Client: The target is a DUF6438 domain-containing protein from Candidatus Nitrososphaera gargensis: MCPGACPDYSVFVYGDGRIVYEGRRYVAVKGRREGRILGTRVKQLLDQFYKANYFSLKDRYDAIATDGAITKTSIFADGKTKEVVNCYPSQAPEELYQLEKMIDEISQSGRWVRDQAGQPVLRA
My starting minibinder is: QKKKRDDDDDDDDLFRRVFKSFLKRLYPLWPELSQNGGGNGAYDLLPFVFIIIMRFNRRGNEEDEEEEEEIMQRQMEEHERYVRERLRRARERQ

In silico complex, binder last:
């Protein structure tokens, strides 16, 4: 939960390990950055999507109280595409929250999202 | 012409349309992409796998939805150019 100052950004992870980040608000780095991860890390992430039954999740999990931050995840793999919208706080399965966290961890987006001390950025 | 127009109006949501367009343009390259998957150490998951996360401070209005689609479409077009350039380099090695 990030009251009023949730990071606003996008991360794209491609099958060959290419990473593209675009920061918008409440992030240390605004604008576009690129990175690269090993293909085995992409496979690790893909395996977790299947383990979580991602393609069988609902398209949307609504907030159970006051609307807060929203996270959209999307995947294309094995000829299939799926998008899930998670409106915080929700009763989405724990596996979805773990996937969201894992995408950030594997893409190392924290190097652009958080400040040099590893702390949230509270300025738009 | 009219039938073509009616079919366009019955398309999937915008997200799926962006993916379908991207895949349609790259699908003919699949056999060659599969053969050259190890050219620079990349895993063999090339353009047929991608994972996206978009985090928003708060769901806004219709303008926010248009911005999301623009971000997605722009990045998918850039990735297509990237993949085609990788293929061009791989062809030069043969």
């Amino acid at each position: 939960m990030c009251p009023g100052a949730c990071p606003d950004y996008s991360v794209f992870v491609y099958g060959d390990g290419r990473i593209v980040y675009e920061g918008r608000r409440y992030v240390a780095v605004k604008g576009r950055r690129e990175g690269r991860i090993l293909g085995t890390r992409v496979k690790q992430l893909l395996d977790q999507f299947y383990k979580a039954n991602y393609f069988s999740l609902k398209d949307r999990y609504d907030a159970i109280a006051t609307d807060g931050a929203i996270t959209k995840t999307s995947i294309f793999a094995d000829g299939k595409t799926k998008e899930v919208v998670n409106c915080y706080p929700s009763q989405a399965p724990e596996e979805l929250y773990q996937l969201e966290k894992m995408i950030d961890e594997i893409s190392q987006s924290g190097r652009w999202v958080r400040d040099q001390a590893g702390q949230p950025v509270l300025r738009a | 012409q009219k039938k073509k127009r009616d079919d366009d109006d019955d398309d999937d949501d915008l997200f799926r349309r962006v993916f379908k367009s991207f895949l349609k343009r790259l699908y003919p390259l699949w056999p060659e992409l599969s053969q050259n998957g190890g050219g620079n150490g990349a895993y063999d998951l090339l353009p047929f796998v991608f994972i996206i996360i978009m985090r928003f401070n708060r769901r806004g209005n219709e303008e926010d939805e248009e911005e999301e689609e623009e971000i997605m479409q722009r990045q998918m077009e850039e990735h297509e150019r990237y993949v085609r350039e990788r293929l061009r380099r791989a062809r030069e090695r043969q």
Where does it sit?

Consultant: Binder residues 51–57 form a strand that pairs with two target strands, around V11 and S74. The binder's first and fourth helices cover the adjoining sheet. All structures and binding outcomes here are model outputs, not measurements. Each variant is compared with the incumbent, the best design so far.

Client: Say we introduce F56L, N57S and Q75V. Gain, loss or no real change?

Consultant: A predicted loss. On the strand, L56 no longer reaches target R24, and S57 gives up target C6 and Y26. On the fourth helix, valine cannot make glutamine's hydrogen bonds to target Y14 and R32.

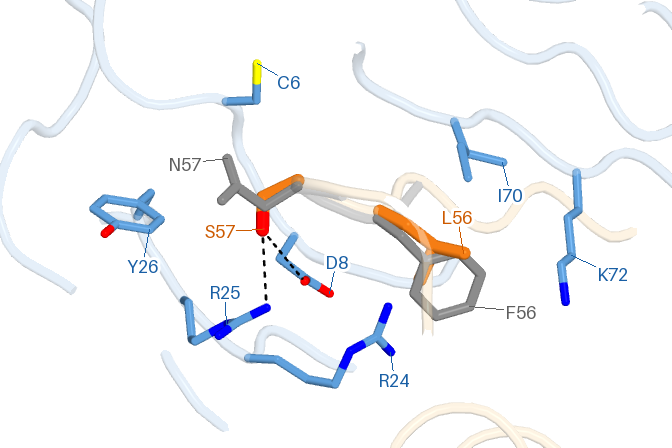
N57S and F56L near target C6, D8, R24 and I70, with old side chains gray, new ones orange and target residues blue. These views use one predicted model apiece and draw its polar contacts as dashes; a bond that most other predictions lack is treated as absent in the text.

Client: What is the net effect of F48W, R59W and I71D?

Consultant: A large predicted loss. Binder I71 lies against target F12 and R24; aspartate abandons both and puts negative charge near target E22, a plausible penalty. In the loops, W48 only grazes target F76, and W59 trades target I70 for D67.

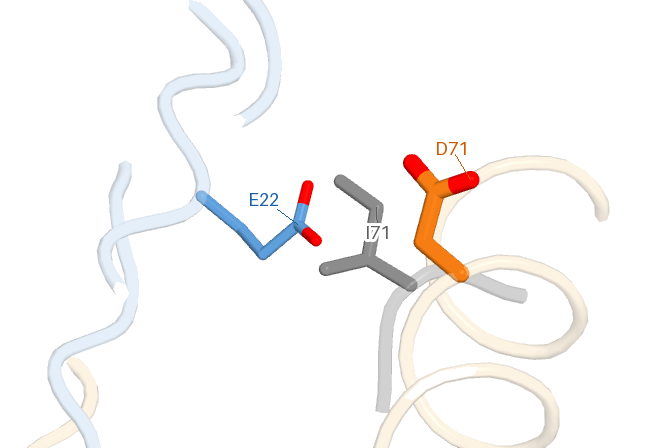
I71D near target E22, with the old binder laid onto the new pose.

Client: Will W30F, F50P and N57M bind worse?

Consultant: No, better by prediction, and this becomes the incumbent. The binder strand slides one residue along the target. P50 leaves target F76 to hydrogen-bond with G15 and touch V42 and L46, while M57 moves from target C6 to pair with I70. Proline lacks a backbone NH, so it may disfavor the old pairing, though its effect is not isolated. Binder position 30 makes no lasting contact either way.

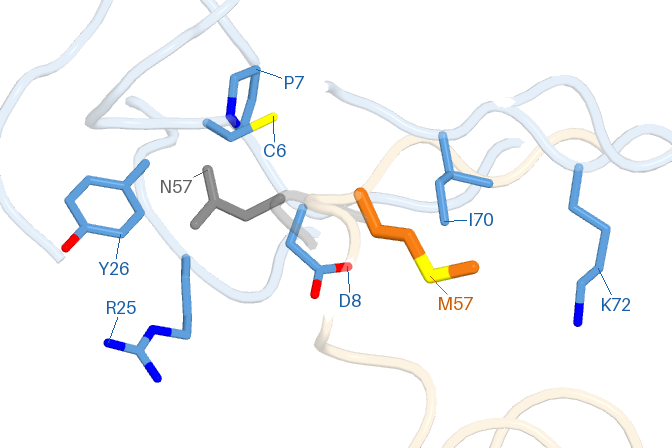
N57M among target C6, D8, I70 and K72.

Client: Is D13E, P47S and R59I an upgrade?

Consultant: No, a predicted downgrade. In the new alignment, binder R59 hydrogen-bonds to the target A65 backbone and lies against T66 and C87; isoleucine loses all three. S47 keeps its backbone bond to target D16, and E13 escapes a like charge at target E83.

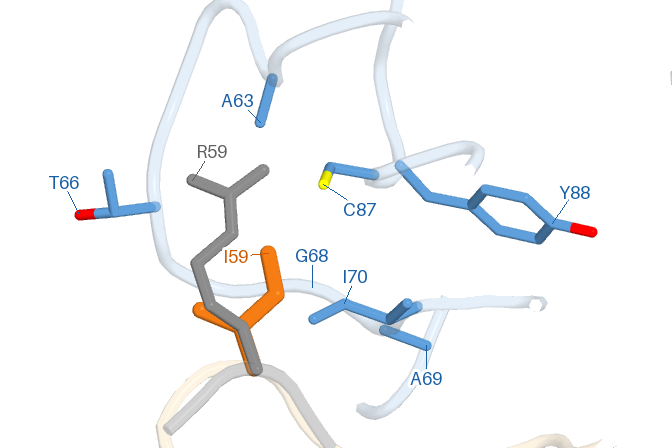
R59I beside target T66, G68, I70 and C87.

Client: Is binding better with D44E, F56H and E78R?

Consultant: No, it is predicted to be far worse. Binder F56 now nestles among target C2, C6, P7, Y9 and A69, of which histidine keeps only Y9. E44 loses hydrogen bonds to the backbone of target D78 and G79. R78 replaces salt bridges to target R18 and R32 with likely repulsion.

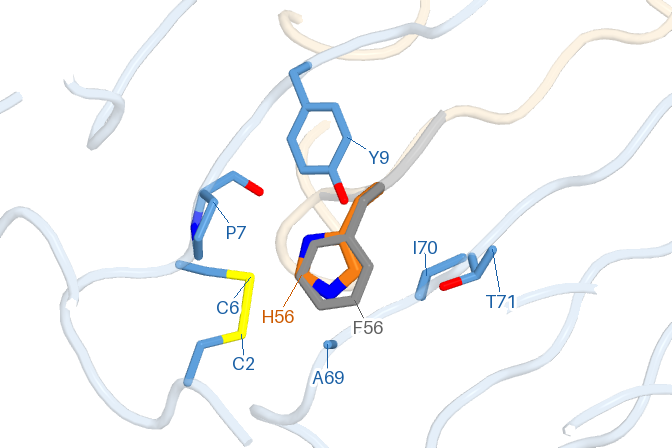
F56H near target C2, C6, P7 and Y9.

Client: Suppose we make F19L, I51T and R58I. Gain, loss or neither?

Consultant: A large predicted loss. On the first helix, the smaller L19 lets go of target F76 and T81. On the strand, T51 still touches target Y14 but loses its backbone bond to F76, and I58 leaves target C6.

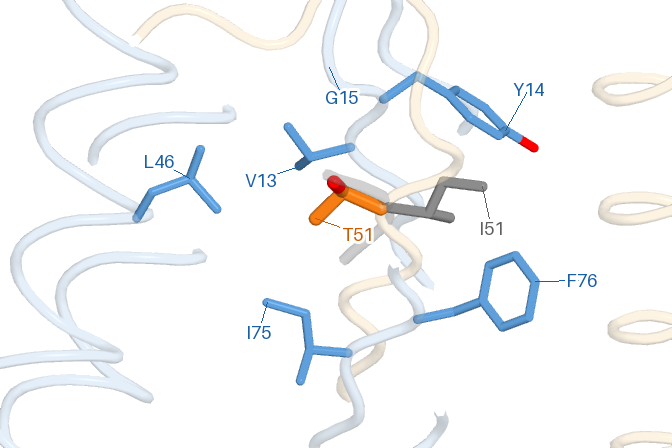
I51T near target Y14 and F76.

Client: What do F15Y, M54V and F56R add up to?

Consultant: A net loss in predicted binding. R56 gains a salt bridge to target D104 and several hydrogen bonds, but vacates the patch around target C6 and P7. The shorter V54 loses methionine's contacts with target T71, E100 and D104, while Y15 adds target K72. The polar gains apparently cannot offset the lost packing.

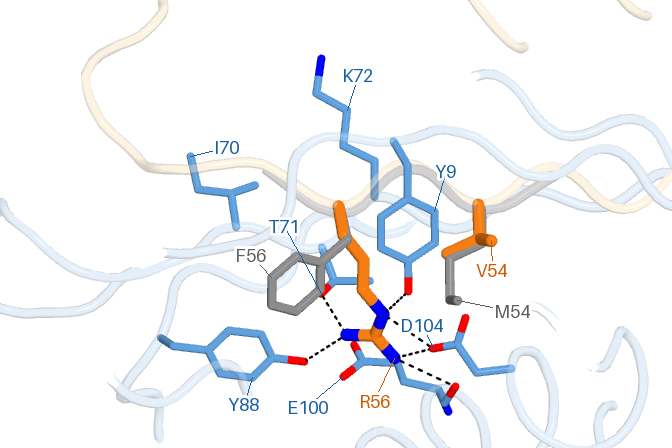
F56R and M54V near target Y9, T71, E100 and D104.

Client: Do I51G, M54F and Q75E weaken binding?

Consultant: Yes, greatly, the model says, and the pose shifts. F54 retains methionine's partners and E75 forms a salt bridge with target R32. G51 loses target Y14, and glycine's flexibility may also loosen the strand.

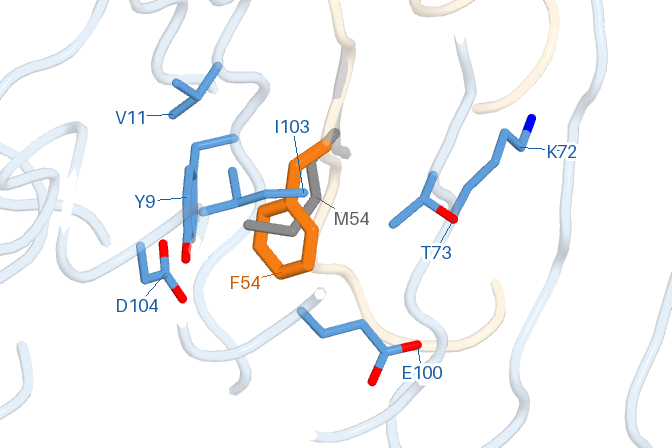
M54F among target V11, T73, E100 and I103.

Client: Would R16S, R55Y and M72S be a step up?

Consultant: No, a steep predicted step down, with no reliable placement of the binder. Tyrosine cannot reproduce binder R55's salt bridge to target D8, while binder R16 and M72 have little or no contact to lose. Without a trustworthy structure, the cause stays open.

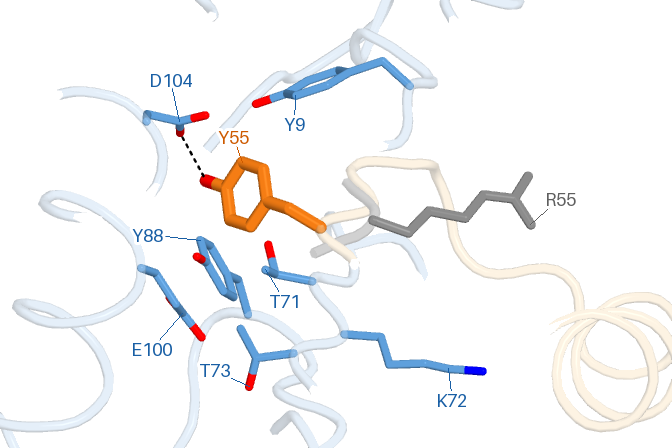
R55Y with target Y9, T71, K72 and D104.

Client: Does binding improve with I52V, F56W and R59H?

Consultant: No, it is expected to worsen. V52 keeps isoleucine's hydrophobic neighbors. W56 hydrogen-bonds to target Y9 and D104 but leaves C2, C6 and P7, suggesting that an aromatic ring alone is not enough. H59 loses target A65, T66 and C87.

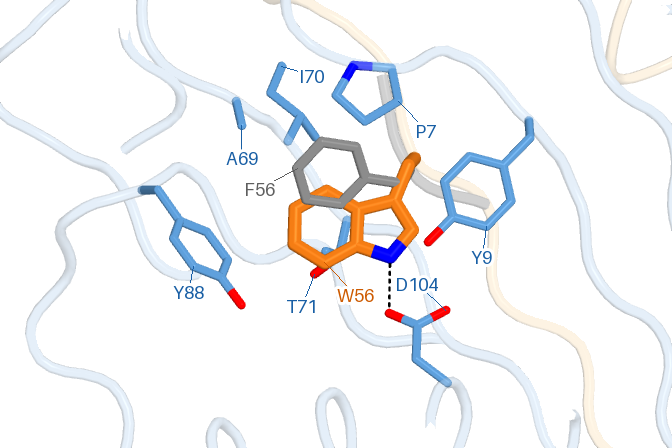
F56W near target P7, Y9, Y88 and D104.

Client: Say we add P47D, V49T and M72K. Which way does binding go?

Consultant: Far down, in the prediction, and the pose moves. In the loop before the strand, D47 loses the backbone bond to target D16, and the more polar T49 leaves target F76. Binder K72 gains a salt bridge to target E83, evidently not enough.

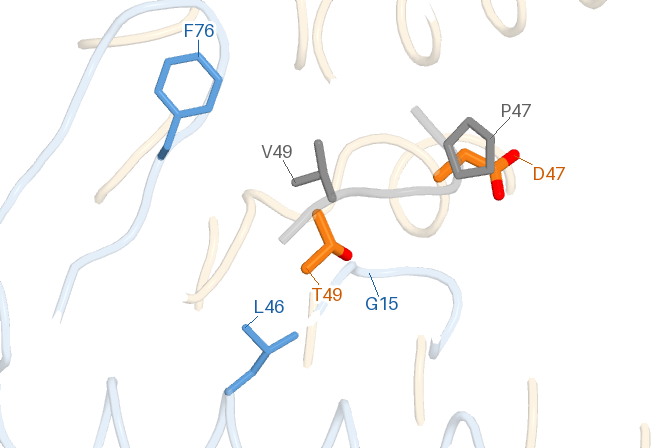
V49T and P47D near target G15, L46 and F76.

Client: What is the net effect of F15Y, P50I and H79Q?

Consultant: A large computed loss. I50 pairs with target F76, as the original phenylalanine does, and binder I51 returns to target V13. This slide back supports the idea that proline sets the alignment. Y15 trades target S74 for K72, and Q79 keeps histidine's contacts.

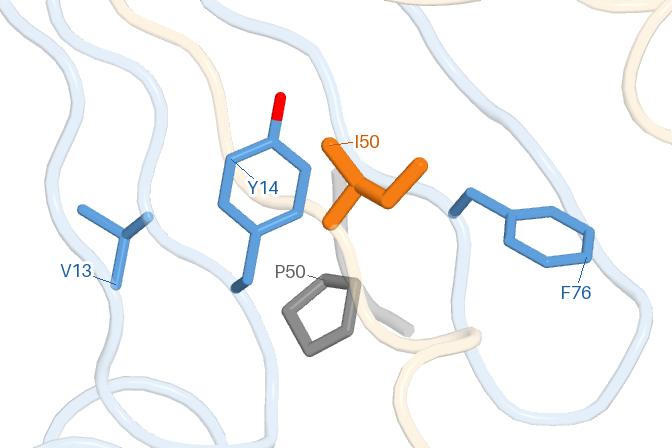
P50I near target V13, Y14 and F76, with the old binder laid onto the new pose.

Client: Is a variant with V49A, E67Q and Q75W going to bind worse?

Consultant: Yes, much worse by prediction. A49 still touches target F76, but the fourth helix loses polar links. Neutral Q67 cannot form the salt bridge to target R24, and W75 keeps target F12 while losing V20 and the hydrogen bonds to Y14 and R32.

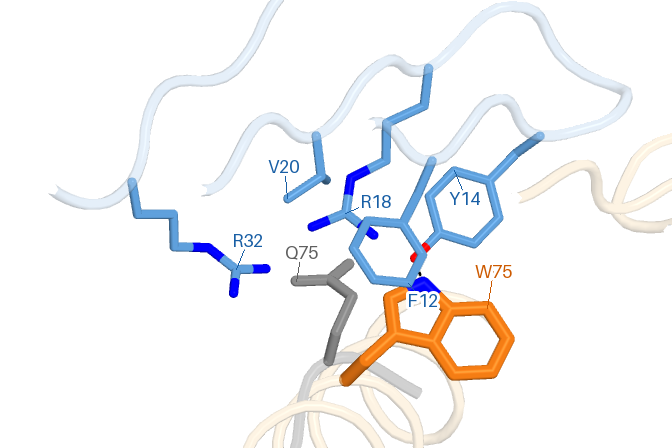
Q75W among target F12, Y14, V20 and R32.

Client: Is R5Q, E68Y and E78S an upgrade?

Consultant: No, a major predicted downgrade. Y68 forfeits the salt bridge to target K72, and S78 has just a hydrogen bond to target R32 in place of bridges to R18 and R32. Binder position 5 stays off the interface, so the missing acids are the likelier cause.

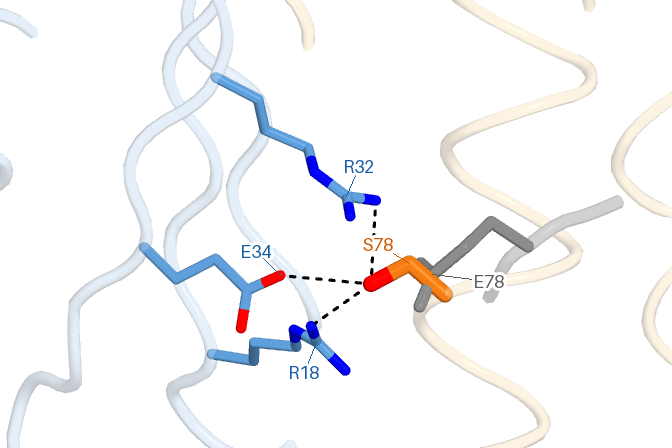
E78S facing target R18, R32 and E34.

Client: Do F56L, R59Y and I71V give better binding?

Consultant: No, worse in the model. L56 keeps target P7 and Y9 but loses C2, C6 and A69. Y59 hydrogen-bonds to target R60 instead of A65, and V71 exchanges target R24 for F12 and E22. Binder R55 also loses its bridge to target D8.

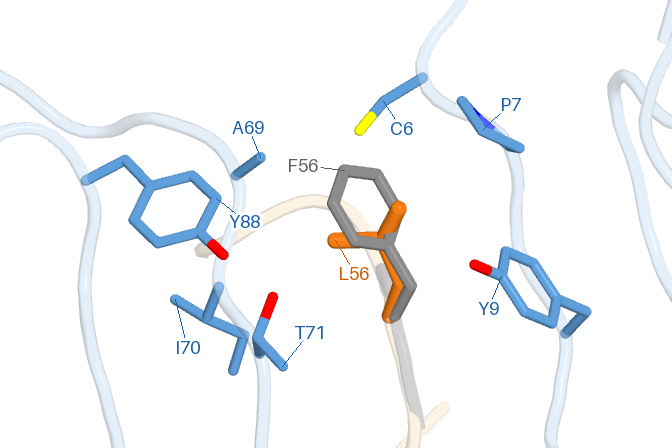
F56L near target C6, P7, Y9 and T71.

Client: Say we engineer in F15P, R59K and Q75R. Gain, loss or no change?

Consultant: A large predicted loss, and the model cannot dock this variant with confidence, so I can only infer reasons. Proline may disrupt the first helix where binder F15 meets target S74 and E83. R75 could repel target R32, and K59 keeps arginine's charge with fewer hydrogen-bonding options.

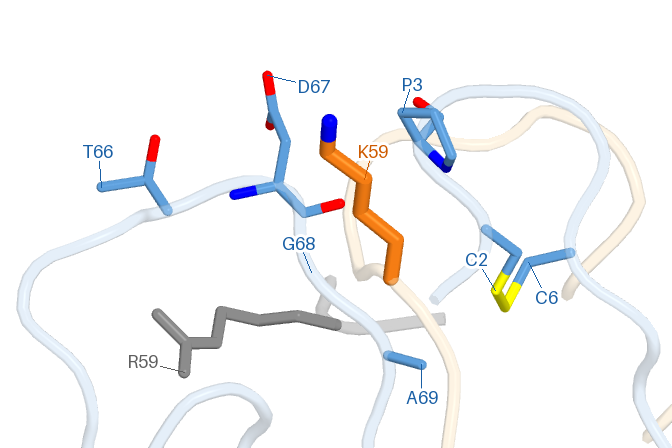
R59K near target T66, D67 and G68, with the variant laid onto the earlier design's pose.

Client: What is the net result of P47R, V49S and R59L?

Consultant: A predicted loss. R47 and S49 keep their respective contacts with target D16 and F76. L59 preserves backbone pairing with target G68 but loses A65, T66 and C87, suggesting that arginine's long reach and polar tip suit this target loop.

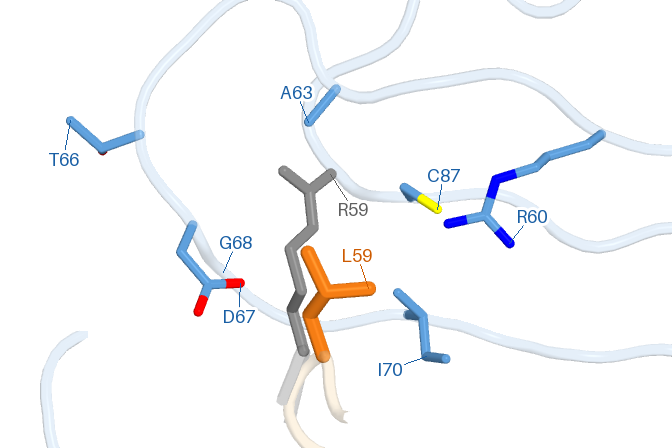
R59L beside target T66, D67, G68 and I70.

Client: Will I52F, I53A and E78D bind worse?

Consultant: No, better by prediction, making this the incumbent. F52 keeps target L45, F49 and I75 and trades I103 for packing against V13 and L46, plausibly filling that hydrophobic pocket better. A53 still touches target F12, which binder M72 now reaches too. D78 preserves both salt bridges. No single mutation can take the credit.

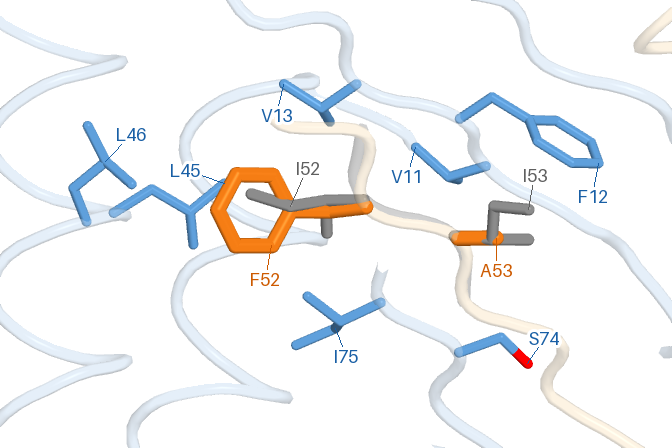
I52F and I53A among target F12, V13, L45, L46 and I75.

Client: Which design comes out best overall?

Consultant: That one, carrying W30F, F50P, I52F, I53A, N57M and E78D. It is predicted to bind far better than the start, with a confidently modelled interface. Its sequence is: QKKKRDDDDDDDDLFRRVFKSFLKRLYPLFPELSQNGGGNGAYDLLPFVPIFAMRFMRRGNEEDEEEEEEIMQRQMEDHERYVRERLRRARERQ

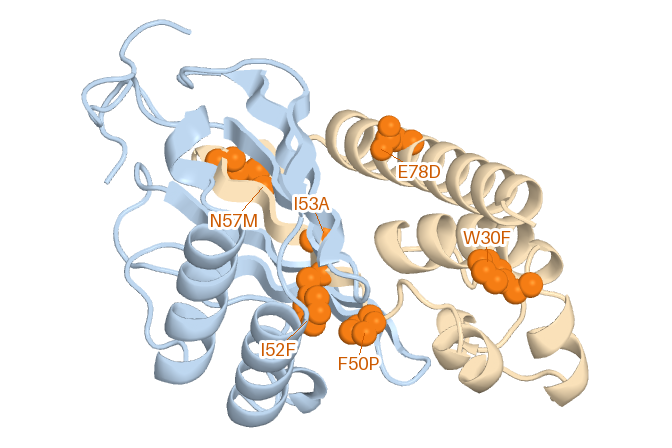
The final complex, with the target pale blue, the binder pale orange and side chains that differ from the start as orange spheres.

Client: So what does this target want from a binder?

Consultant: The predictions favor a strand paired along both sides, with binder P50 apparently setting its alignment. They favor hydrophobic side chains along it: I51 against target Y14, F52 in the pocket by target L45 and F49, M54 reaching target I103, and F56 by target P7 and Y9. At the strand's far end, binder R55 meets target D8 and binder R59 holds the loop around target A65.

On the helices, they favor binder F19 against target F76, Q75 hydrogen-bonding to target Y14 and R32, and acids at 67, 68 and 78 facing target R24, K72 and the R18–R32 pair.

They argue against removing those acids, putting glycine in the strand, replacing binder F56 or R59, and trading hydrophobic packing for new polar contacts. Because the mutations come in threes, each single-position preference remains an inference.